The target was a BrnT family toxin from Pseudomonadota: MGPALKFDWDDDKASSNVAKHGIGFEYAVRVFLDADRVDFDVSRSEDGEERRKTVGMIEQRLFAVVYTERPSSIRIISARRCNGKEQRRYGTFQA

The starting binder was a 124-residue nanobody, numbered sequentially along its chain: QVQLVESGGGLVQAGGSLTLSCVASGRIFLLNAMGWFRQAPGKEREFVAAIRLTDGRTNYADSVKGRFTISRDDAKNTVYLQMNSLKPEETAVYYCAANSNFRQLILGEGNLYWGQGTQVTVSS

Backbone model:
């Protein structure tokens, strides 16, 4: 199953994310390899669209990735290092 | 695209047995846990059983331990719930659920994927 064929993103958004957070989307999609990643409810977003957030481990660091499911792909919206609240929530669901 | 389709519900007499099935399709690589919830008339949906897809670890609600067994057929992306010694109180719509995280599934936390439900009616 090829990860690149399942994920896409807006190239300008990806560039902006690198500028703001130092994280490329091609790296961030590795969060989906964490079988213990934690989903967060983001349904009250100002964007009004159905978005999902997952927090997962890549190389011993936690990342928060916001995405939406499209018919043909998973579209990556943003990616960053986790804040303290997200890290604690991740730990809560690891038992 | 993650779709969960339940089957196997029906009418059974108290003390009887029934097996439910749930087939997952679509982006199943997003799923690391599957399980069952149920909702009786006038009550909230409650957890029944879950299985972690990576290693087969299971968890059961106290009310069903020893009577219900959850299992998986890896080749068919299907999870089963074997229900024995059924009680009239277990009449409910049974829902298949799935998530990325086993513990979130057990607690009903996060944005779970849900099936449409299958009716189980236990008559006395």

The site combined target strands carrying V38, D39, R52, E69 and I74, loops spanning D34–R37 and P71–S72, and the aromatic residues F7, F32 and F93. Binder CDR1 lay against the region around I74, while CDR3 reached R37–D39 and F93. All structures and binding effects here came from computer models, not measurements. Changes always refer to the binder, and each candidate was built on and compared with the template, the best design so far.

L30N/Y113F was predicted to impair binding severely. In CDR1, L30 had rested against target F32 and I74, a greasy patch ill suited to asparagine. In CDR3, phenylalanine lacked the hydroxyl that let Y113 hydrogen-bond to target E69. Either loss could have mattered, but the complex could not be modelled reliably.

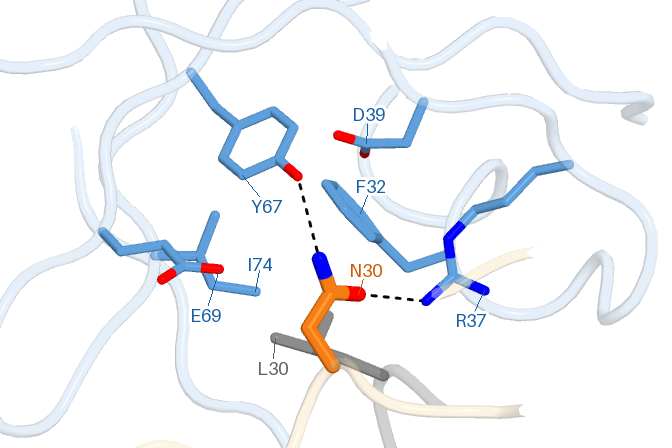
L30N is shown near target F32, R37 and I74, with the old side chain gray, the new one orange and target residues blue. These views use one predicted model apiece and draw its polar contacts as dashes; the text follows the consensus of the predictions, so the two can differ.

With R103W/Q104K in CDR3, computed binding fell sharply. R103 had touched target F93 and A95, while Q104 lay against V38 and F93 and hydrogen-bonded to the D39 backbone. A bulky ring or a charge beside hydrophobic residues may have fitted poorly, though no dependable structure emerged.

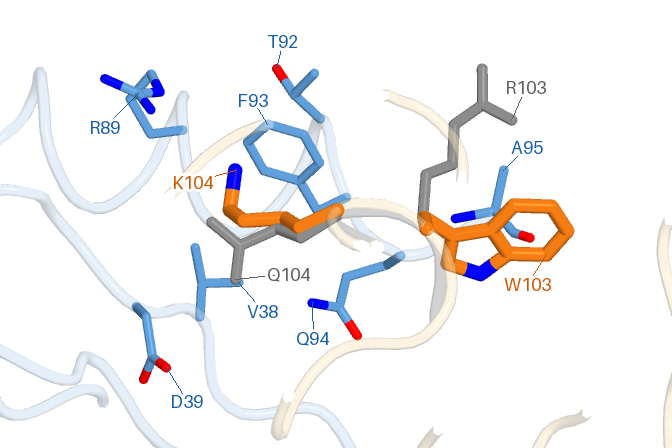
R103W/Q104K is laid onto the earlier pose, near target V38, D39 and F93.

R27K/R57N left predicted binding about level. In CDR1, lysine kept hydrogen bonds to the backbone of target R70 and P71 but lost the one to S73 and the salt bridge to E69, suggesting that the bridge was dispensable. CDR2 position 57 had only grazed the target.

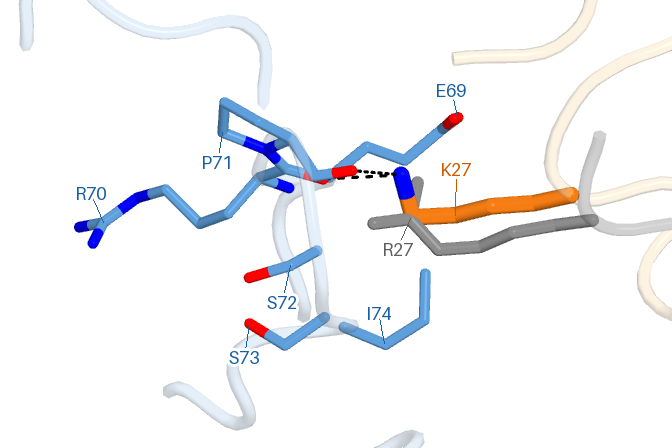
R27K is shown beside target E69–I74.

R52K/R103K was predicted to improve binding and became the template. In CDR2, binder R52 had made no lasting contact, whereas K52 formed a salt bridge with target D36. K103 stayed on target F93 and traded contact with A95 for a hydrogen bond to the T92 backbone. Binder T54 also settled against target A35, although N32 lost its hydrogen bond there. The new charge pair was a plausible, unisolated source of the gain.

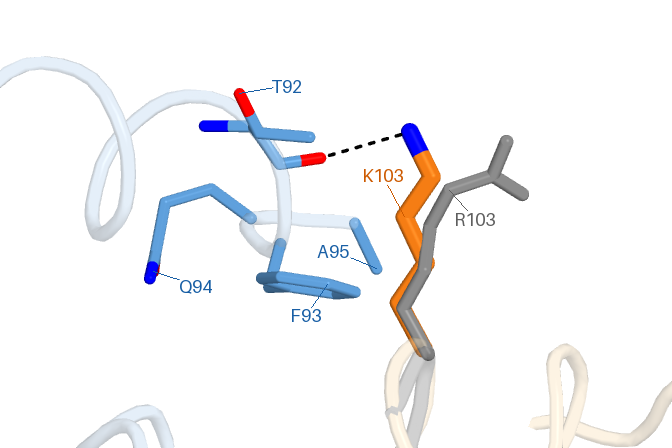
R103K is shown beside target T92–A95.

F29I/L30Q/S100D/L107A was expected to hurt badly and gave no trustworthy binding geometry. F29 and L30 had covered target F7, F32 and I74, and CDR3's L107 had touched F93, so three hydrophobic contacts faced smaller or more polar replacements. Aspartate at 100 also risked repelling target D39, with which serine had hydrogen-bonded.

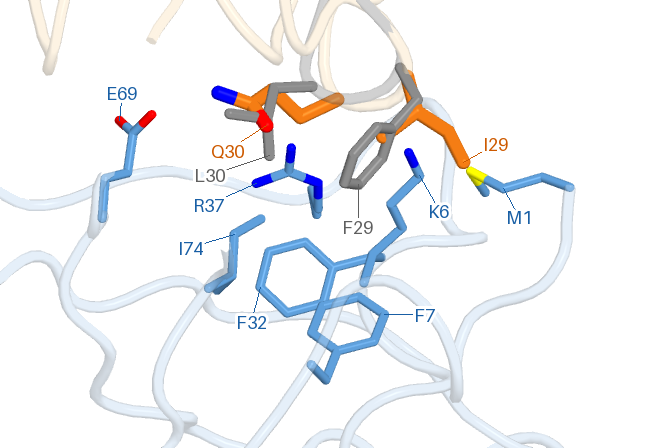
F29I/L30Q is laid onto the earlier pose, near target F7, F32 and I74.

R27I/Q104I made little difference to computed binding. I27 gave up arginine's polar bonds but nestled against target P71–I74. I104 lost the hydrogen bond to target D39 while still touching V38 and F93. Nonpolar contact apparently could stand in for polar bonds here, perhaps helped by new contacts from binder Q1 and Y113.

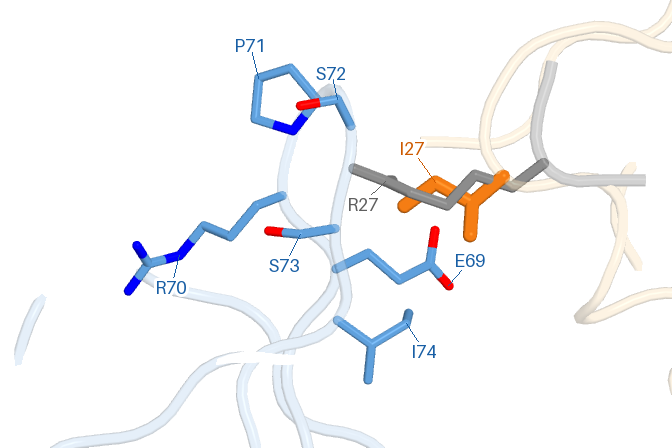
R27I is shown beside target E69–I74.

For N32K/K103T, computed binding dropped steeply. CDR1 position 32 still touched target A35, and T103 stayed on F93, hydrogen-bonding to its backbone instead of T92's. Binder S100 lost its bond to target D39, but these modest shifts did not explain so large a fall.

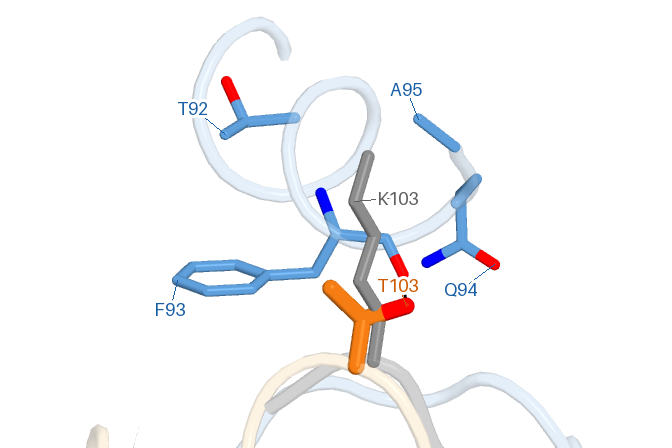
K103T is shown beside target T92–A95.

T54R/Q104L was predicted to diminish binding greatly. CDR2 position 54 remained on target A35, but L104 kept only F93, losing V38 and the D39 hydrogen bond. Binder S100 and E109 also lost contacts. Since I104 had been tolerated without that hydrogen bond, the lost V38 contact or the bulky R54 seemed likelier causes.

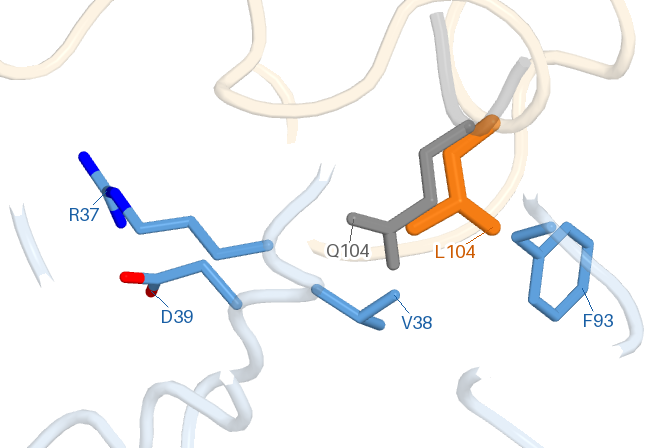
Q104L is shown near target V38, D39 and F93.

L31I/K103R/L107Q/N111S had no clear effect on predicted binding. Position 31 stayed off the target, and R103 and Q107 both touched target F93. In CDR3, S111 still leaned on target R52 and exchanged hydrogen bonds to E50 and R52 for one to the D41 backbone. These positions seemed to allow some latitude.

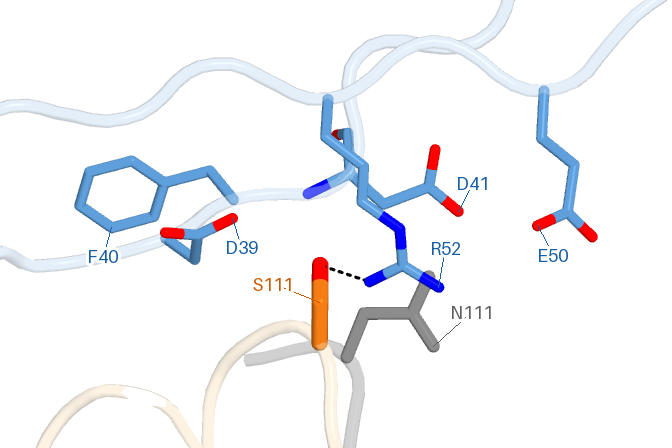
N111S is shown near target D41, E50 and R52.

K52V/E109L sent computed binding far down, leaving the binder's placement uncertain. K52 had paired with target D36, and CDR3's E109 had paired with R89 and touched F93. Neither nonpolar replacement could form a salt bridge, a reasonable explanation for the decline.

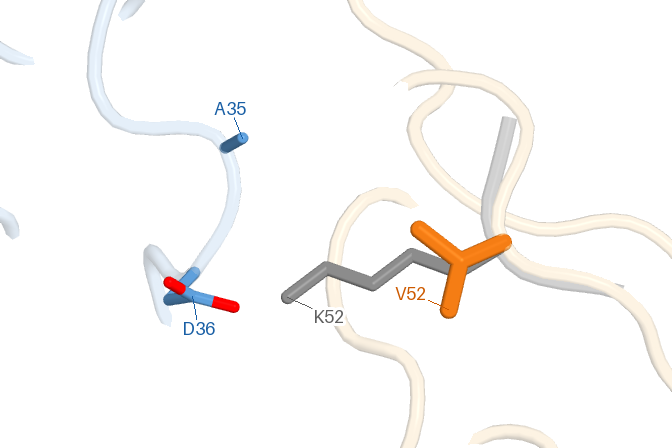
K52V is laid onto the earlier pose, near target A35 and D36.

S100A/N111H was predicted to boost binding and was carried forward as the template. A100 and H111 kept contact with target R37 and R52, respectively, but shed their predecessors' hydrogen bonds, while binder Y113 gained one to target R52. Burying polar groups costs their bonds to water, so alanine may have been cheaper to bury, though the contacts alone did not account for the gain.

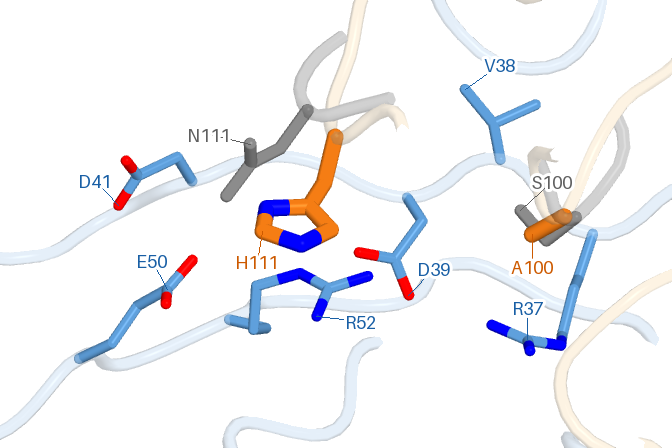
S100A/N111H is shown near target R37, D39 and R52.

Computed binding went down with K103Q/H111W. Q103 touched target F93 and A95 but lost the T92 hydrogen bond and the positive charge. W111 added contact with target E50 to that with R52, yet the broader contact brought no net benefit.

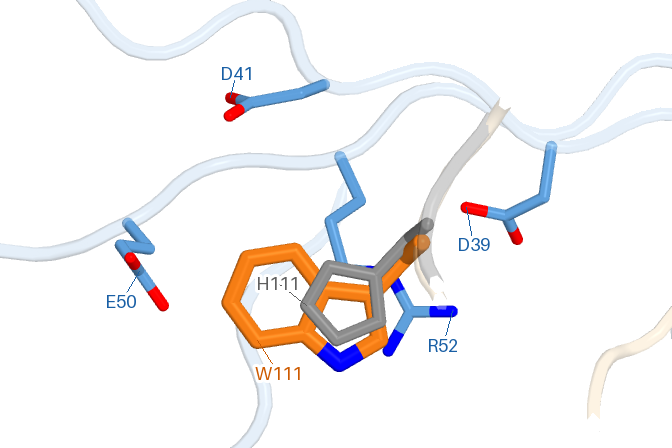
H111W is shown near target E50 and R52.

G26K/I28V/K103S/Y113N was expected to hurt binding. CDR1 positions 26 and 28 stayed clear of the target, and S103 hydrogen-bonded to the backbone of target F93 instead of T92. The shorter N113 lost tyrosine's hydrogen bonds to target R52 and E69 and made no lasting contact, the most evident loss.

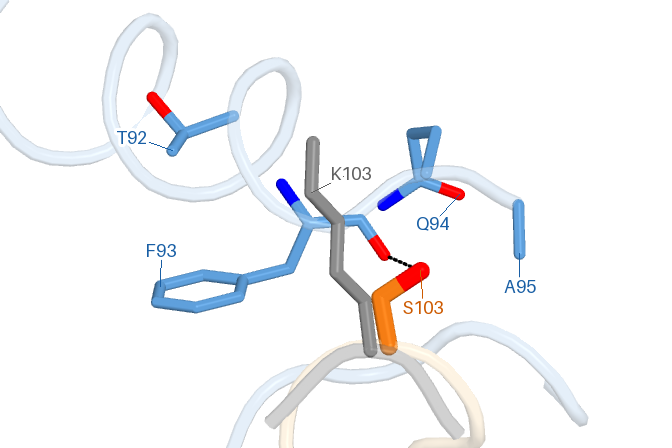
K103S is shown beside target T92–A95.

A100Q/G110Y was predicted to impair binding heavily. Q100 extended from target R37 to D39, and Y110 reached D41 where glycine had just brushed D39. Contacts grew and so did not explain the result. Crowding at 100, or loss of glycine's flexibility in CDR3, might have been responsible.

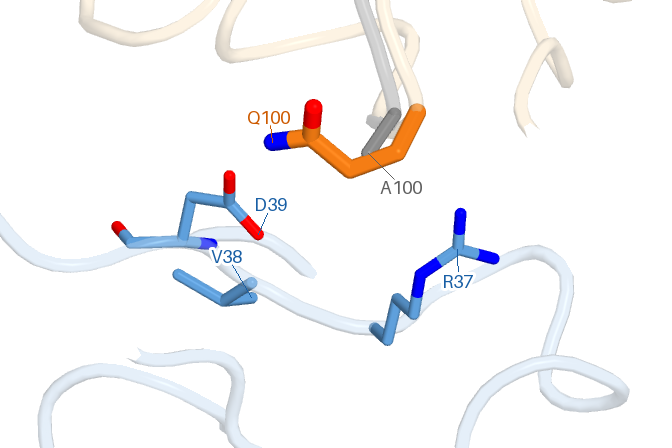
A100Q is shown beside target R37–D39.

N32T/T54S/A100I/L107G also brought a large fall in computed binding. T32 stayed on target A35, S54 nearly let go of it, and G107 lost F93. I100 reached target D39, while binder N101 and K103 lost hydrogen bonds to the backbone of F93 and T92. A larger residue at 100 and a missing side chain at 107 may together have unsettled CDR3.

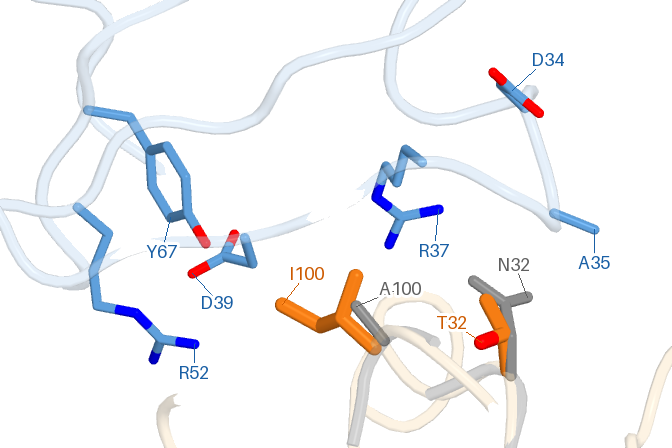
N32T/A100I is shown near target A35, R37 and D39.

With L31I/N99A/K103R/H111I, computed binding went up, making this candidate the template. Positions 31 and 99 remained out of contact, R103 kept target F93 without the T92 bond, and I111 left target R52, to which Y113 also lost its hydrogen bond. The new contacts arose elsewhere: binder F29 on target I74, N101 on V38 and L112 on R52. The benefit was perhaps indirect, through better seating of the loops.

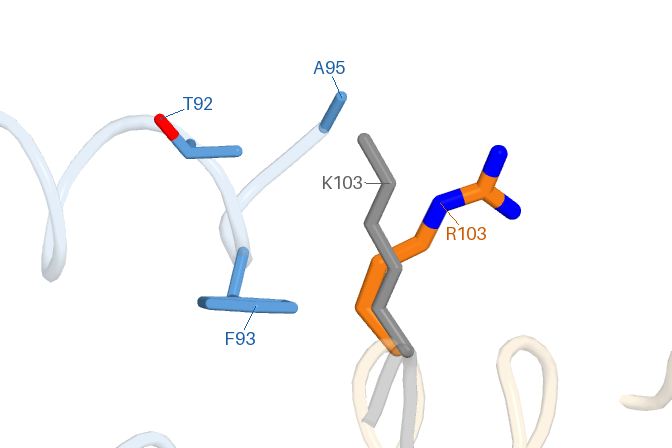
K103R is shown near target T92, F93 and A95.

R27E/F29L/N32S/L112D was predicted to diminish binding drastically. E27 replaced a salt bridge to target E69 with like charges at close range. In CDR3, D112 paired with target R52 but sat near the negative D39. L29 left target F7 and I74 for L5, while S32 added a hydrogen bond to the A35 backbone. Repulsion and lost aromatic contact probably outweighed the new bonds.

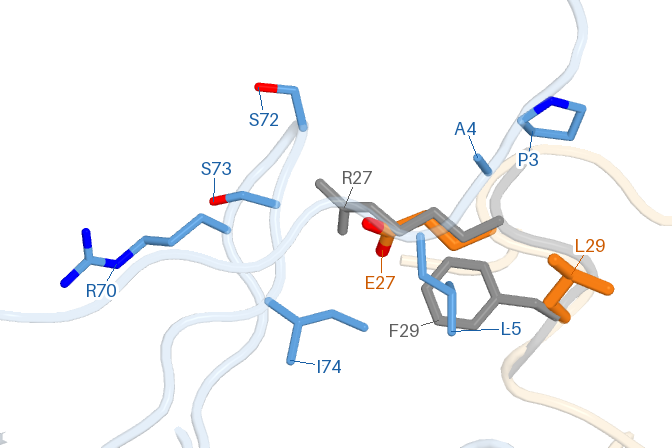
R27E/F29L is shown near target L5, R70 and I74.

A100Y/Q104K was expected to hurt greatly and yielded no reliable complex. A100 had sat against target R37, and Q104 against V38, D39 and F93. Both changes echoed earlier setbacks, with a large residue at 100 and lysine at 104, but neither was tried alone.

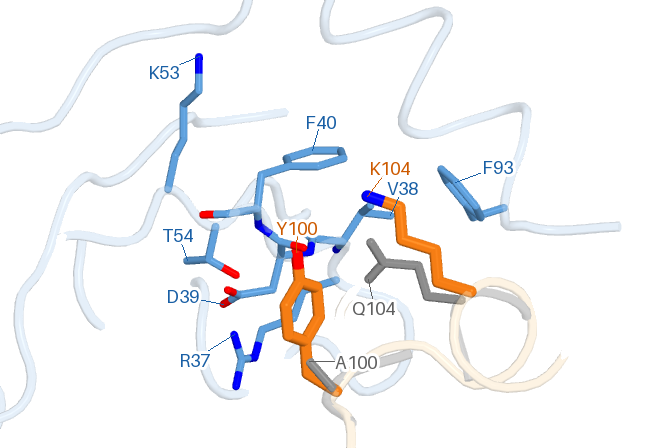
A100Y/Q104K is laid onto the earlier pose, near target R37, V38, D39 and F93.

The best design overall carried L31I/R52K/N99A/S100A/N111I, with position 103 back at arginine. Its interface was modelled with confidence, and its predicted binding was far better than the starting design's: QVQLVESGGGLVQAGGSLTLSCVASGRIFLINAMGWFRQAPGKEREFVAAIKLTDGRTNYADSVKGRFTISRDDAKNTVYLQMNSLKPEETAVYYCAAAANFRQLILGEGILYWGQGTQVTVSS

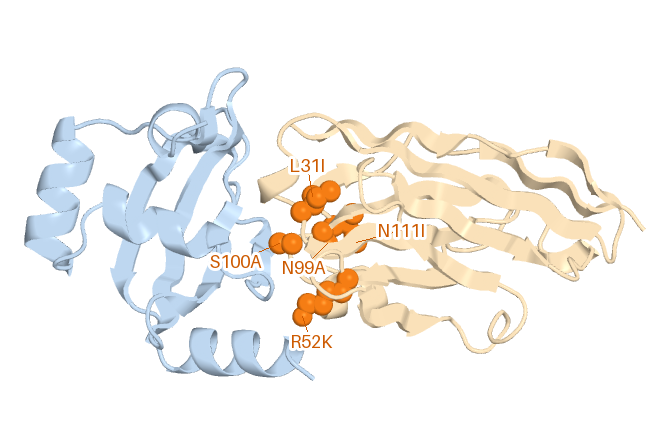
The final complex is shown with the target pale blue, the binder pale orange and side chains that differ from the start as orange spheres.

Because changes always came in groups, the preferences of single positions remained inferences. The predictions favored hydrophobic F29 and L30 over target F7, F32 and I74, lysine at 52 facing target D36, and tyrosine at 113 reaching E69. Along target D36–D39, they favored a small residue at 100, preferably alanine, with N101 bonding to the backbone. Around target F93, they favored arginine or lysine at 103, glutamine or isoleucine at 104 that also reached V38, and a substantial side chain at 107. Position 27 accepted arginine, lysine or isoleucine, and 111 was also permissive. The features to avoid, by these predictions, were acidic side chains near target E69 or D39, bulk at 100, lysine at 104, polar replacements for L30, and removal of the charges at binder 52 and 109.